A tyrosine on a strand of the target, a DUF4160 domain-containing protein from Pseudomonadota, stood at the heart of the site, with a tryptophan nearby and exposed backbone available for hydrogen bonding.

Target sequence: MSPVVFRHRGYRFLFYANEGTPREPPHIHVIKDHIDAKFWLWPDVSLAYNDGFDARIVRKLIPIIEAQRGTIERAWNDFFGEAD

Starting sequence of the 77-residue minibinder: NRDEKALAEAQELNKKNTKALLKIDKASKKEAEKLLKELKKDYKKLIKKFENKKYKREGKRSLRSYAKIIEKYIASQ

Here is the predicted structure of the unmutated complex.
């Protein structure tokens, strides 16, 4: 199960369920048109990898992710946190 | 633990290189070539610090991602 945290202009911002084991620092995947990029949230939003977006798009995605940091971190903790 | 420390180093390295990537269109060709050389050195060193193969693979993907962007810029100059 891969929860979509939010959407922006056709991009889906989501987690992959299997990336919480082993536990990783918070991050977010951005998907559009079968292209995947991964961004770390800490210490600042940074590119982990980019499977095909051009540099201009990557530069635009970073401030979008920064603006949603709180939303993403809450969703991360809810999804990958301790399940009771 | 070893992988936690290496991940923290990776995130600081990614922060540094993301800043450089955001400004790549303002770099001279010489500056971009220096960045590429340092980036390759830094990521190769970092990748060796991980025990978990998943993190080693991700570090290699990260290196390739940054390098491709910088290499395209250099070629356009």
């Amino acid at each position: 199960m891969s929860p979509v945290v939010f959407r922006h202009r056709g991009y889906r911002f989501l987690f992959y369920a299997n990336e919480g084991t082993p536990r990783e620092p918070p991050h977010i995947h951005v998907i559009k048109d079968h292209i995947d990029a991964k961004f770390w949230l800490w210490p600042d939003v940074s590119l982990a990898y980019n499977d095909g977006f051009d540099a201009r798009i990557v530069r635009k995605l970073i401030p979008i992710i920064e603006a949603q940091r709180g939303t993403i971190e809450r969703a991360w903790n809810d999804f990958f946190g301790e399940a009771d | 633990n070893r992988d936690e420390k290496a991940l923290a180093e990776a995130q600081e390295l990614n922060k540094k290189n993301t800043k450089a990537l955001l400004k790549i269109d303002k770099a001279s060709k010489k500056e971009a070539e220096k960045l590429l050389k340092e980036l390759k050195k830094d990521y190769k060193k970092l990748i060796k610090k991980f025990e978990n193969k998943k993190y080693k693979r991700e570090g290699k993907r990260s290196l390739r991602s940054y390098a491709k962007i910088i290499e395209k810029y250099i070629a356009s100059q």

The binder's first helix ran past the target's P25, W40 and S46, while its third lay along target residues L47 to N50, including that tyrosine, Y49. All structures and binding outcomes here came from computation, not measurement. Each design was compared with the incumbent, the best design up to that point.

L21K was predicted to be highly detrimental to binding. The binder's L21, in helix 1, had only grazed the target's L47, V58 and R59, yet with lysine no reliable complex emerged. A positive charge was probably unwelcome beside two hydrophobic side chains and an arginine.

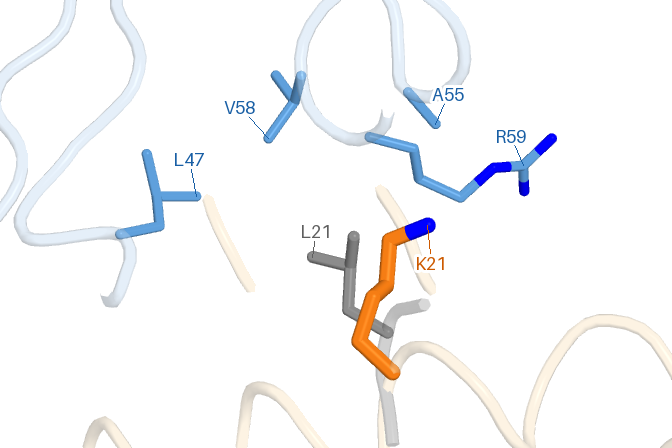
L21K laid onto the incumbent's pose, with the old side chain gray, the new one orange, and target L47, A55, V58 and R59 blue. These views use one predicted model apiece and draw its polar contacts as dashes; the text follows the consensus of the predictions, so the two can differ.

When E12I was introduced, the modelled complex was about as tight as before. This helix 1 glutamate had brushed the target's P43, and isoleucine made no lasting contact, so its hydrophobic surface apparently went unused. The incumbent stayed.

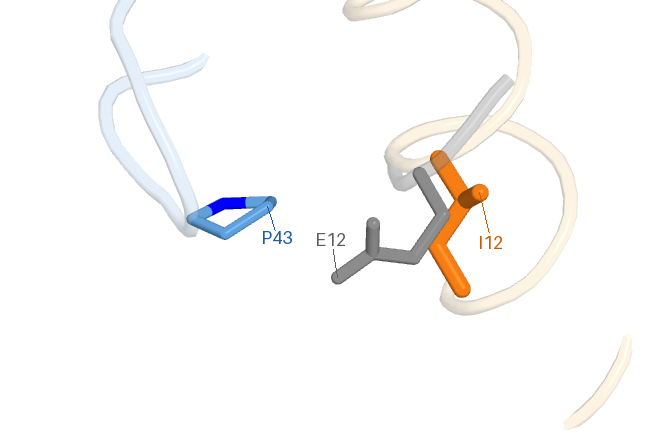
E12I beside target P43.

The N52Y design's affinity was estimated to be close to the incumbent's, and the change was not kept. Neither asparagine nor tyrosine at this binder loop position engaged the target steadily.

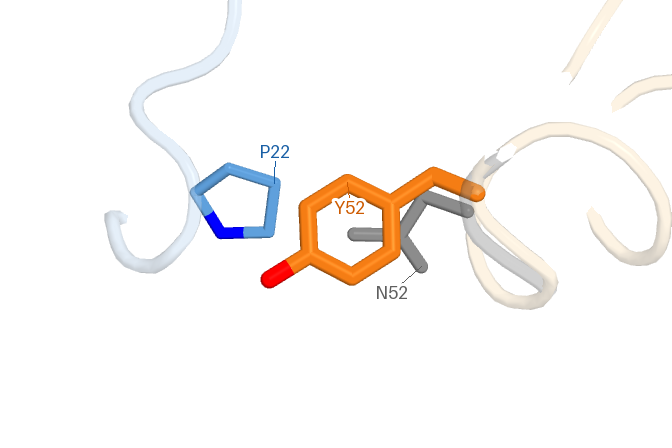
N52Y with target P22.

Next came S62Y, and predicted affinity worsened sharply. The binder's S62, in helix 3, had hydrogen-bonded to the backbone of target A48, whereas the tyrosine design had no dependable pose. Serine can bond to a backbone at close range, where an aromatic ring probably could not fit.

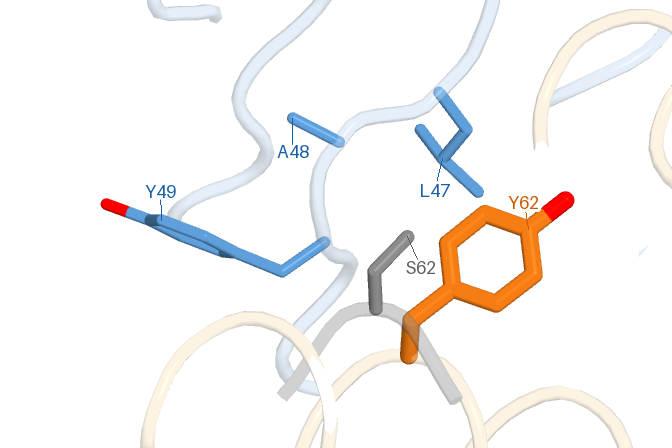
S62Y with target L47, A48 and Y49.

T18V and L22M, placed together in helix 1, shifted computed binding unfavorably. T18 had rested on target S46 and hydrogen-bonded to the backbone of target L47. Valine, similar in shape but without a hydroxyl, touched target S46 and I62 and lost the bond. Methionine kept L22's contact with target R59 but not with I62, and binder Q11 slipped off target P25. The missing hydrogen bond was a plausible cause, though neither change was tested alone.

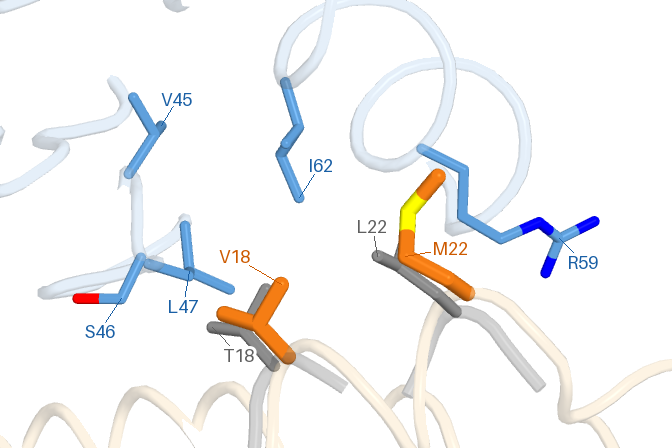
T18V and L22M with target V45, S46, L47, R59 and I62.

The S65N design was predicted to underperform the incumbent by a wide margin. In helix 3, S65 had nestled against target Y49 and N50 and hydrogen-bonded to the latter's backbone. Asparagine can also form hydrogen bonds, yet it gave no credible complex, suggesting that size mattered here.

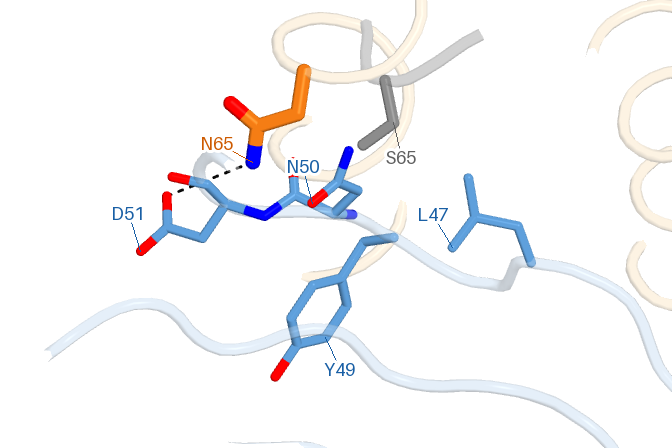
S65N with target L47, Y49, N50 and D51.

R61V was likely, by prediction, to be very damaging to binding. The long arginine in helix 3 had lain against target Y49, and with valine the binder found no reliable placement. A short, branched side chain presumably could not cover the ring, and it also suits a helix less well.

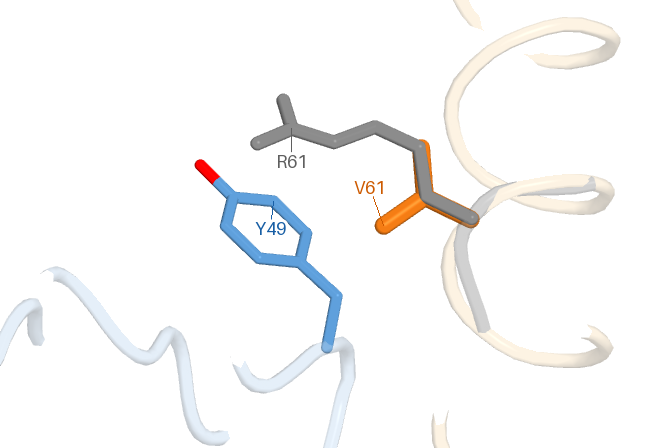
R61V laid onto the incumbent's pose beside target Y49.

With S65Y, the complex was computed to be far weaker. Tyrosine retained a hydroxyl, but at the far end of a ring, and no trustworthy pose replaced serine's close fit against target Y49 and N50. Crowding again seemed likely.

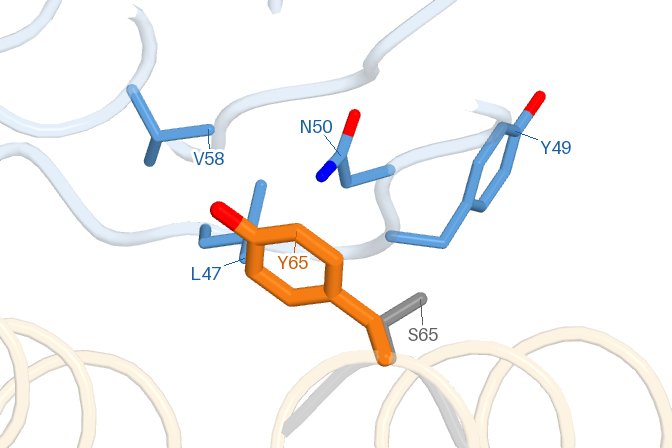
S65Y laid onto the incumbent's pose with target L47, Y49, N50 and V58.

The Y66F design's affinity was estimated to be higher, and it became the incumbent. The binder's Y66, in helix 3, had both leaned on target L47 and hydrogen-bonded to its backbone, while phenylalanine kept only the packing. The contacts alone did not explain the gain. Possibly the bond had not repaid the cost of taking the hydroxyl out of water.

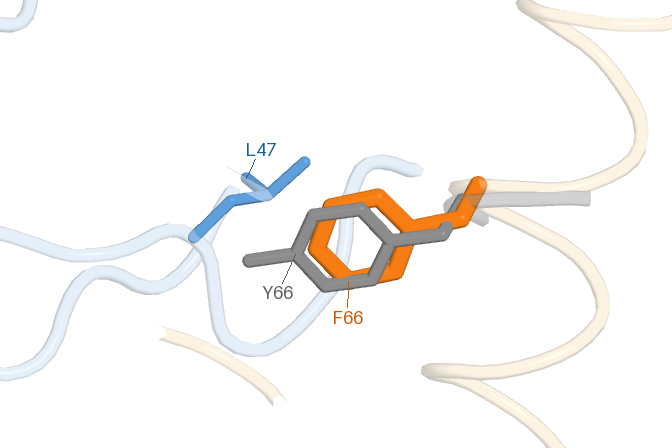
Y66F against target L47.

L7R followed, and predicted affinity fell. This helix 1 leucine had covered target P25 and W40, whereas arginine touched only P25. Binder Q11 also lost target P25, and binder E58 traded packing on target Y49 for W40. The proline and tryptophan seemed to prefer a compact hydrophobic partner.

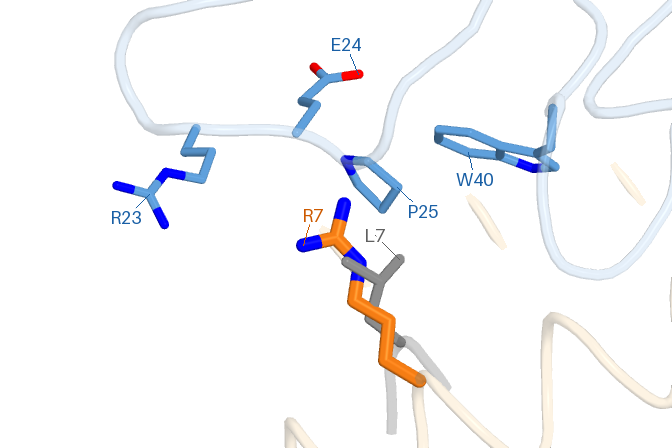
L7R with target R23, E24, P25 and W40.

Q11E, placed in the incumbent, moved modelled binding steeply downward. In helix 1, Q11 had sat against target P25 and W40 and hydrogen-bonded to the backbone of target W42. Glutamate kept only P25, with which binder L7 lost touch. Glutamine's amide can donate a hydrogen bond and a carboxylate cannot, which probably explained why so similar a shape fared so differently.

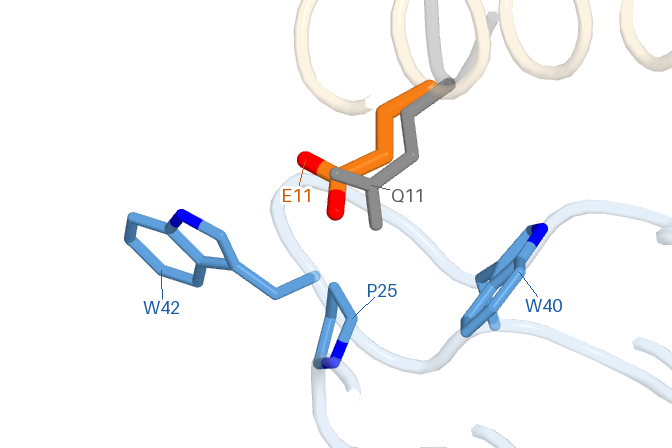
Q11E with target P25, W40 and W42.

The design carrying L22V and E58R was predicted to fall far short of the incumbent. Valine lost L22's contact with target I62, though it still touched target R59 and gained a backbone hydrogen bond to it. In helix 3, E58 had lain against target K38 and Y49, forming a salt bridge with the lysine. Arginine turned instead to target P22 and E24, bridging to E24 and hydrogen-bonding to the backbone of target T21.

Binder K54 lost its own bridge to target E24, while new contacts joined binder L21, K54 and Y55 to target V58, P22 and R23, respectively. These evidently did not compensate, although the loss could not be assigned to either change.

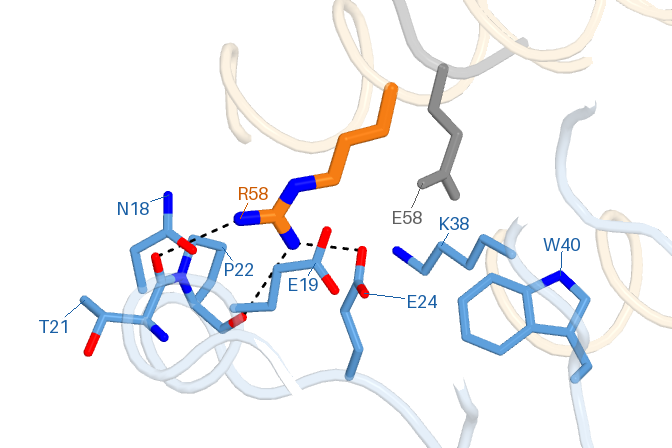
E58R with target N18, E19, T21, P22, E24, K38 and W40.

E71K was predicted to be neutral for binding and was not retained. Neither side chain at this helix 3 position held any contact with the target, which probably made the charge reversal harmless.

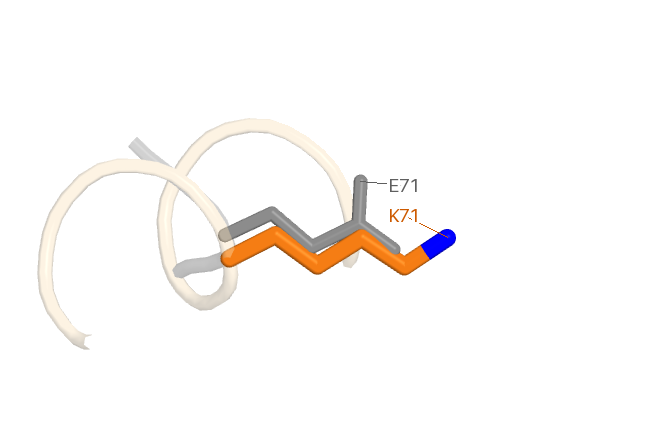
E71K, with no target residue close enough to be drawn.

When S65L was introduced, the predicted complex was much weaker. Leucine could not reproduce serine's side-chain hydrogen bonding beside target N50, and no convincing pose resulted. Amide, aromatic and aliphatic replacements had now fared alike, pointing to a space that admitted only something small.

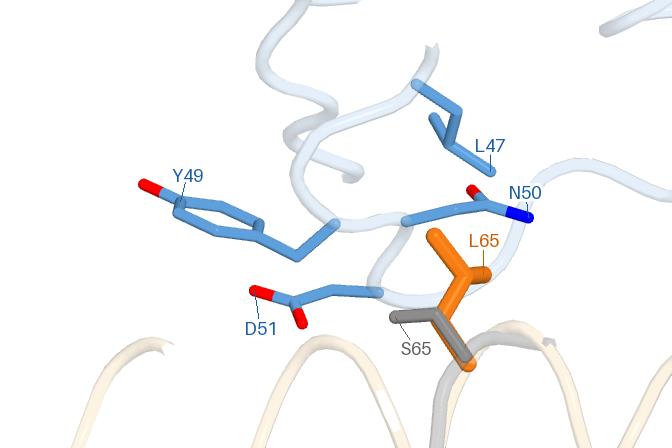
S65L laid onto the incumbent's pose with target L47, Y49, N50 and D51.

The E12S design's estimated affinity was much the same as the incumbent's, which stayed. Like isoleucine, serine gave up the glancing contact with target P43, so that contact seemed to contribute little.

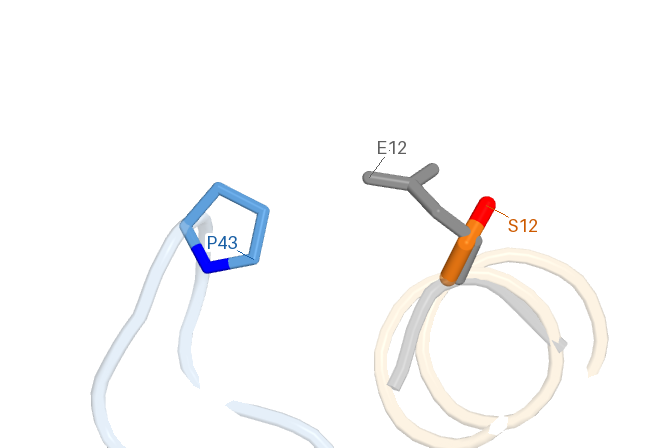
E12S beside target P43.

With R61Y, predicted affinity dropped steeply. In this incumbent, R61 both lay on target Y49 and formed a salt bridge with target D51. Tyrosine offered a broad surface but no charge and, like valine, yielded no reliable complex. Arginine's combination of reach and positive charge appeared to matter.

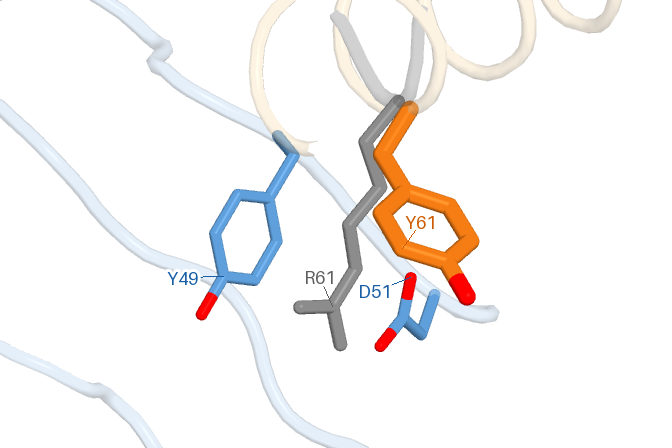
R61Y laid onto the incumbent's pose with target Y49 and D51.

K53P and Y55F together shifted computed binding favorably, and both entered the incumbent. Neither lysine nor proline at position 53 engaged the target, though proline is often well accommodated at the start of a helix, as here in helix 3. Y55 had only skimmed target P22 and E24, whereas phenylalanine settled against them, and binder L22 gained a backbone hydrogen bond to target R59. Closer packing or a steadier helix might have helped, but the changes were not separated.

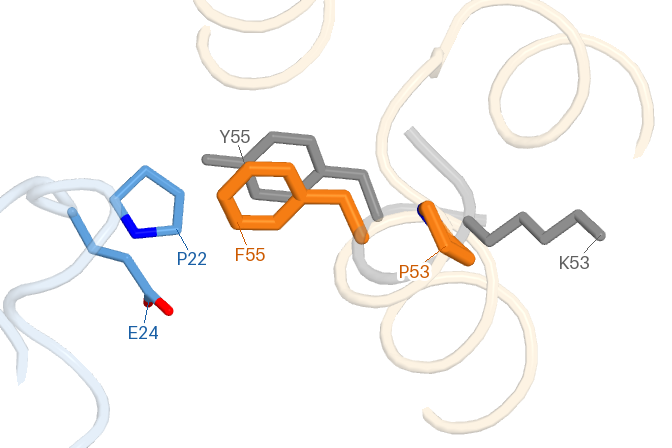
K53P and Y55F with target P22 and E24.

The E58D design was predicted to outperform the incumbent and replaced it. The shorter aspartate preserved the salt bridge to target K38 and the contact with target Y49 but no longer packed against the lysine, and it lay near acidic target E19 as well as E24. Binder K54 gained packing and a salt bridge with target E19, while coming near the like-charged target K38, and binder K15 stopped packing on target D44. The shorter acid may have allowed a better overall pairing of charges.

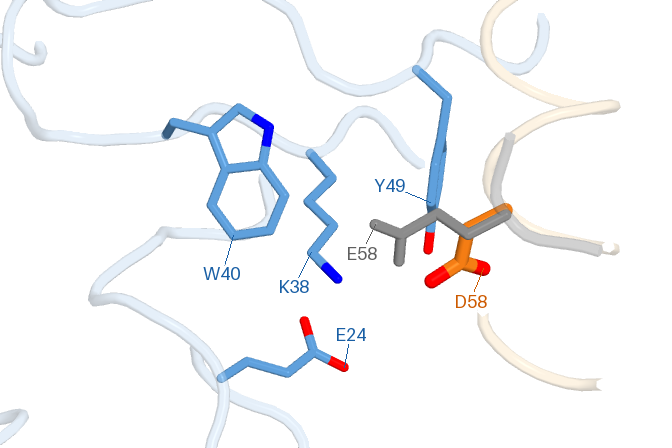
E58D with target E24, K38, W40 and Y49.

That design, carrying K53P, Y55F, E58D and Y66F, was the best overall, with a confidently modelled interface and far better predicted binding than the starting design.

Final sequence: NRDEKALAEAQELNKKNTKALLKIDKASKKEAEKLLKELKKDYKKLIKKFENPKFKRDGKRSLRSFAKIIEKYIASQ

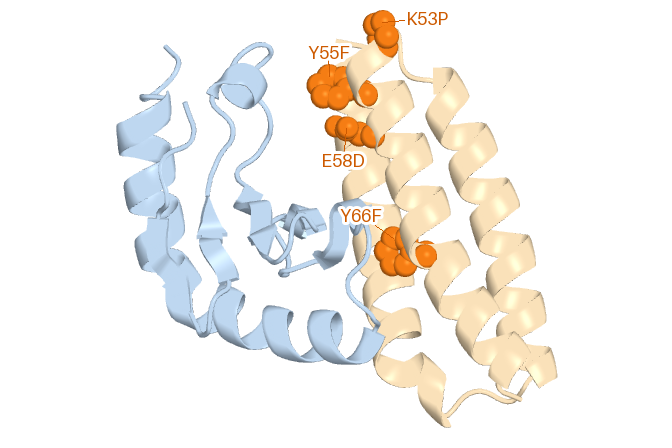
The final complex, with the target pale blue, the binder pale orange and the changed side chains as orange spheres.

Along the binder's first helix, the predictions favored hydrophobic L7 and the neutral amide of Q11 against the target's P25 and W40, with Q11 bonding to the target's W42 backbone. They also favored leucine at 21 and, on evidence from paired changes only, keeping T18 and L22. Along the third helix, they favored small serines at 62 and 65 against the target's backbone, arginine at 61 reaching target Y49 and D51, and a short acid at 58 facing target K38. Phenylalanine suited position 66 beside target L47, and position 55 when accompanied by proline at 53.

Binder positions 12, 52 and 71 tolerated the changes tried. What the predictions warned against was added bulk at 62 or 65, a charge at 7, 11 or 21, and the loss of arginine at 61.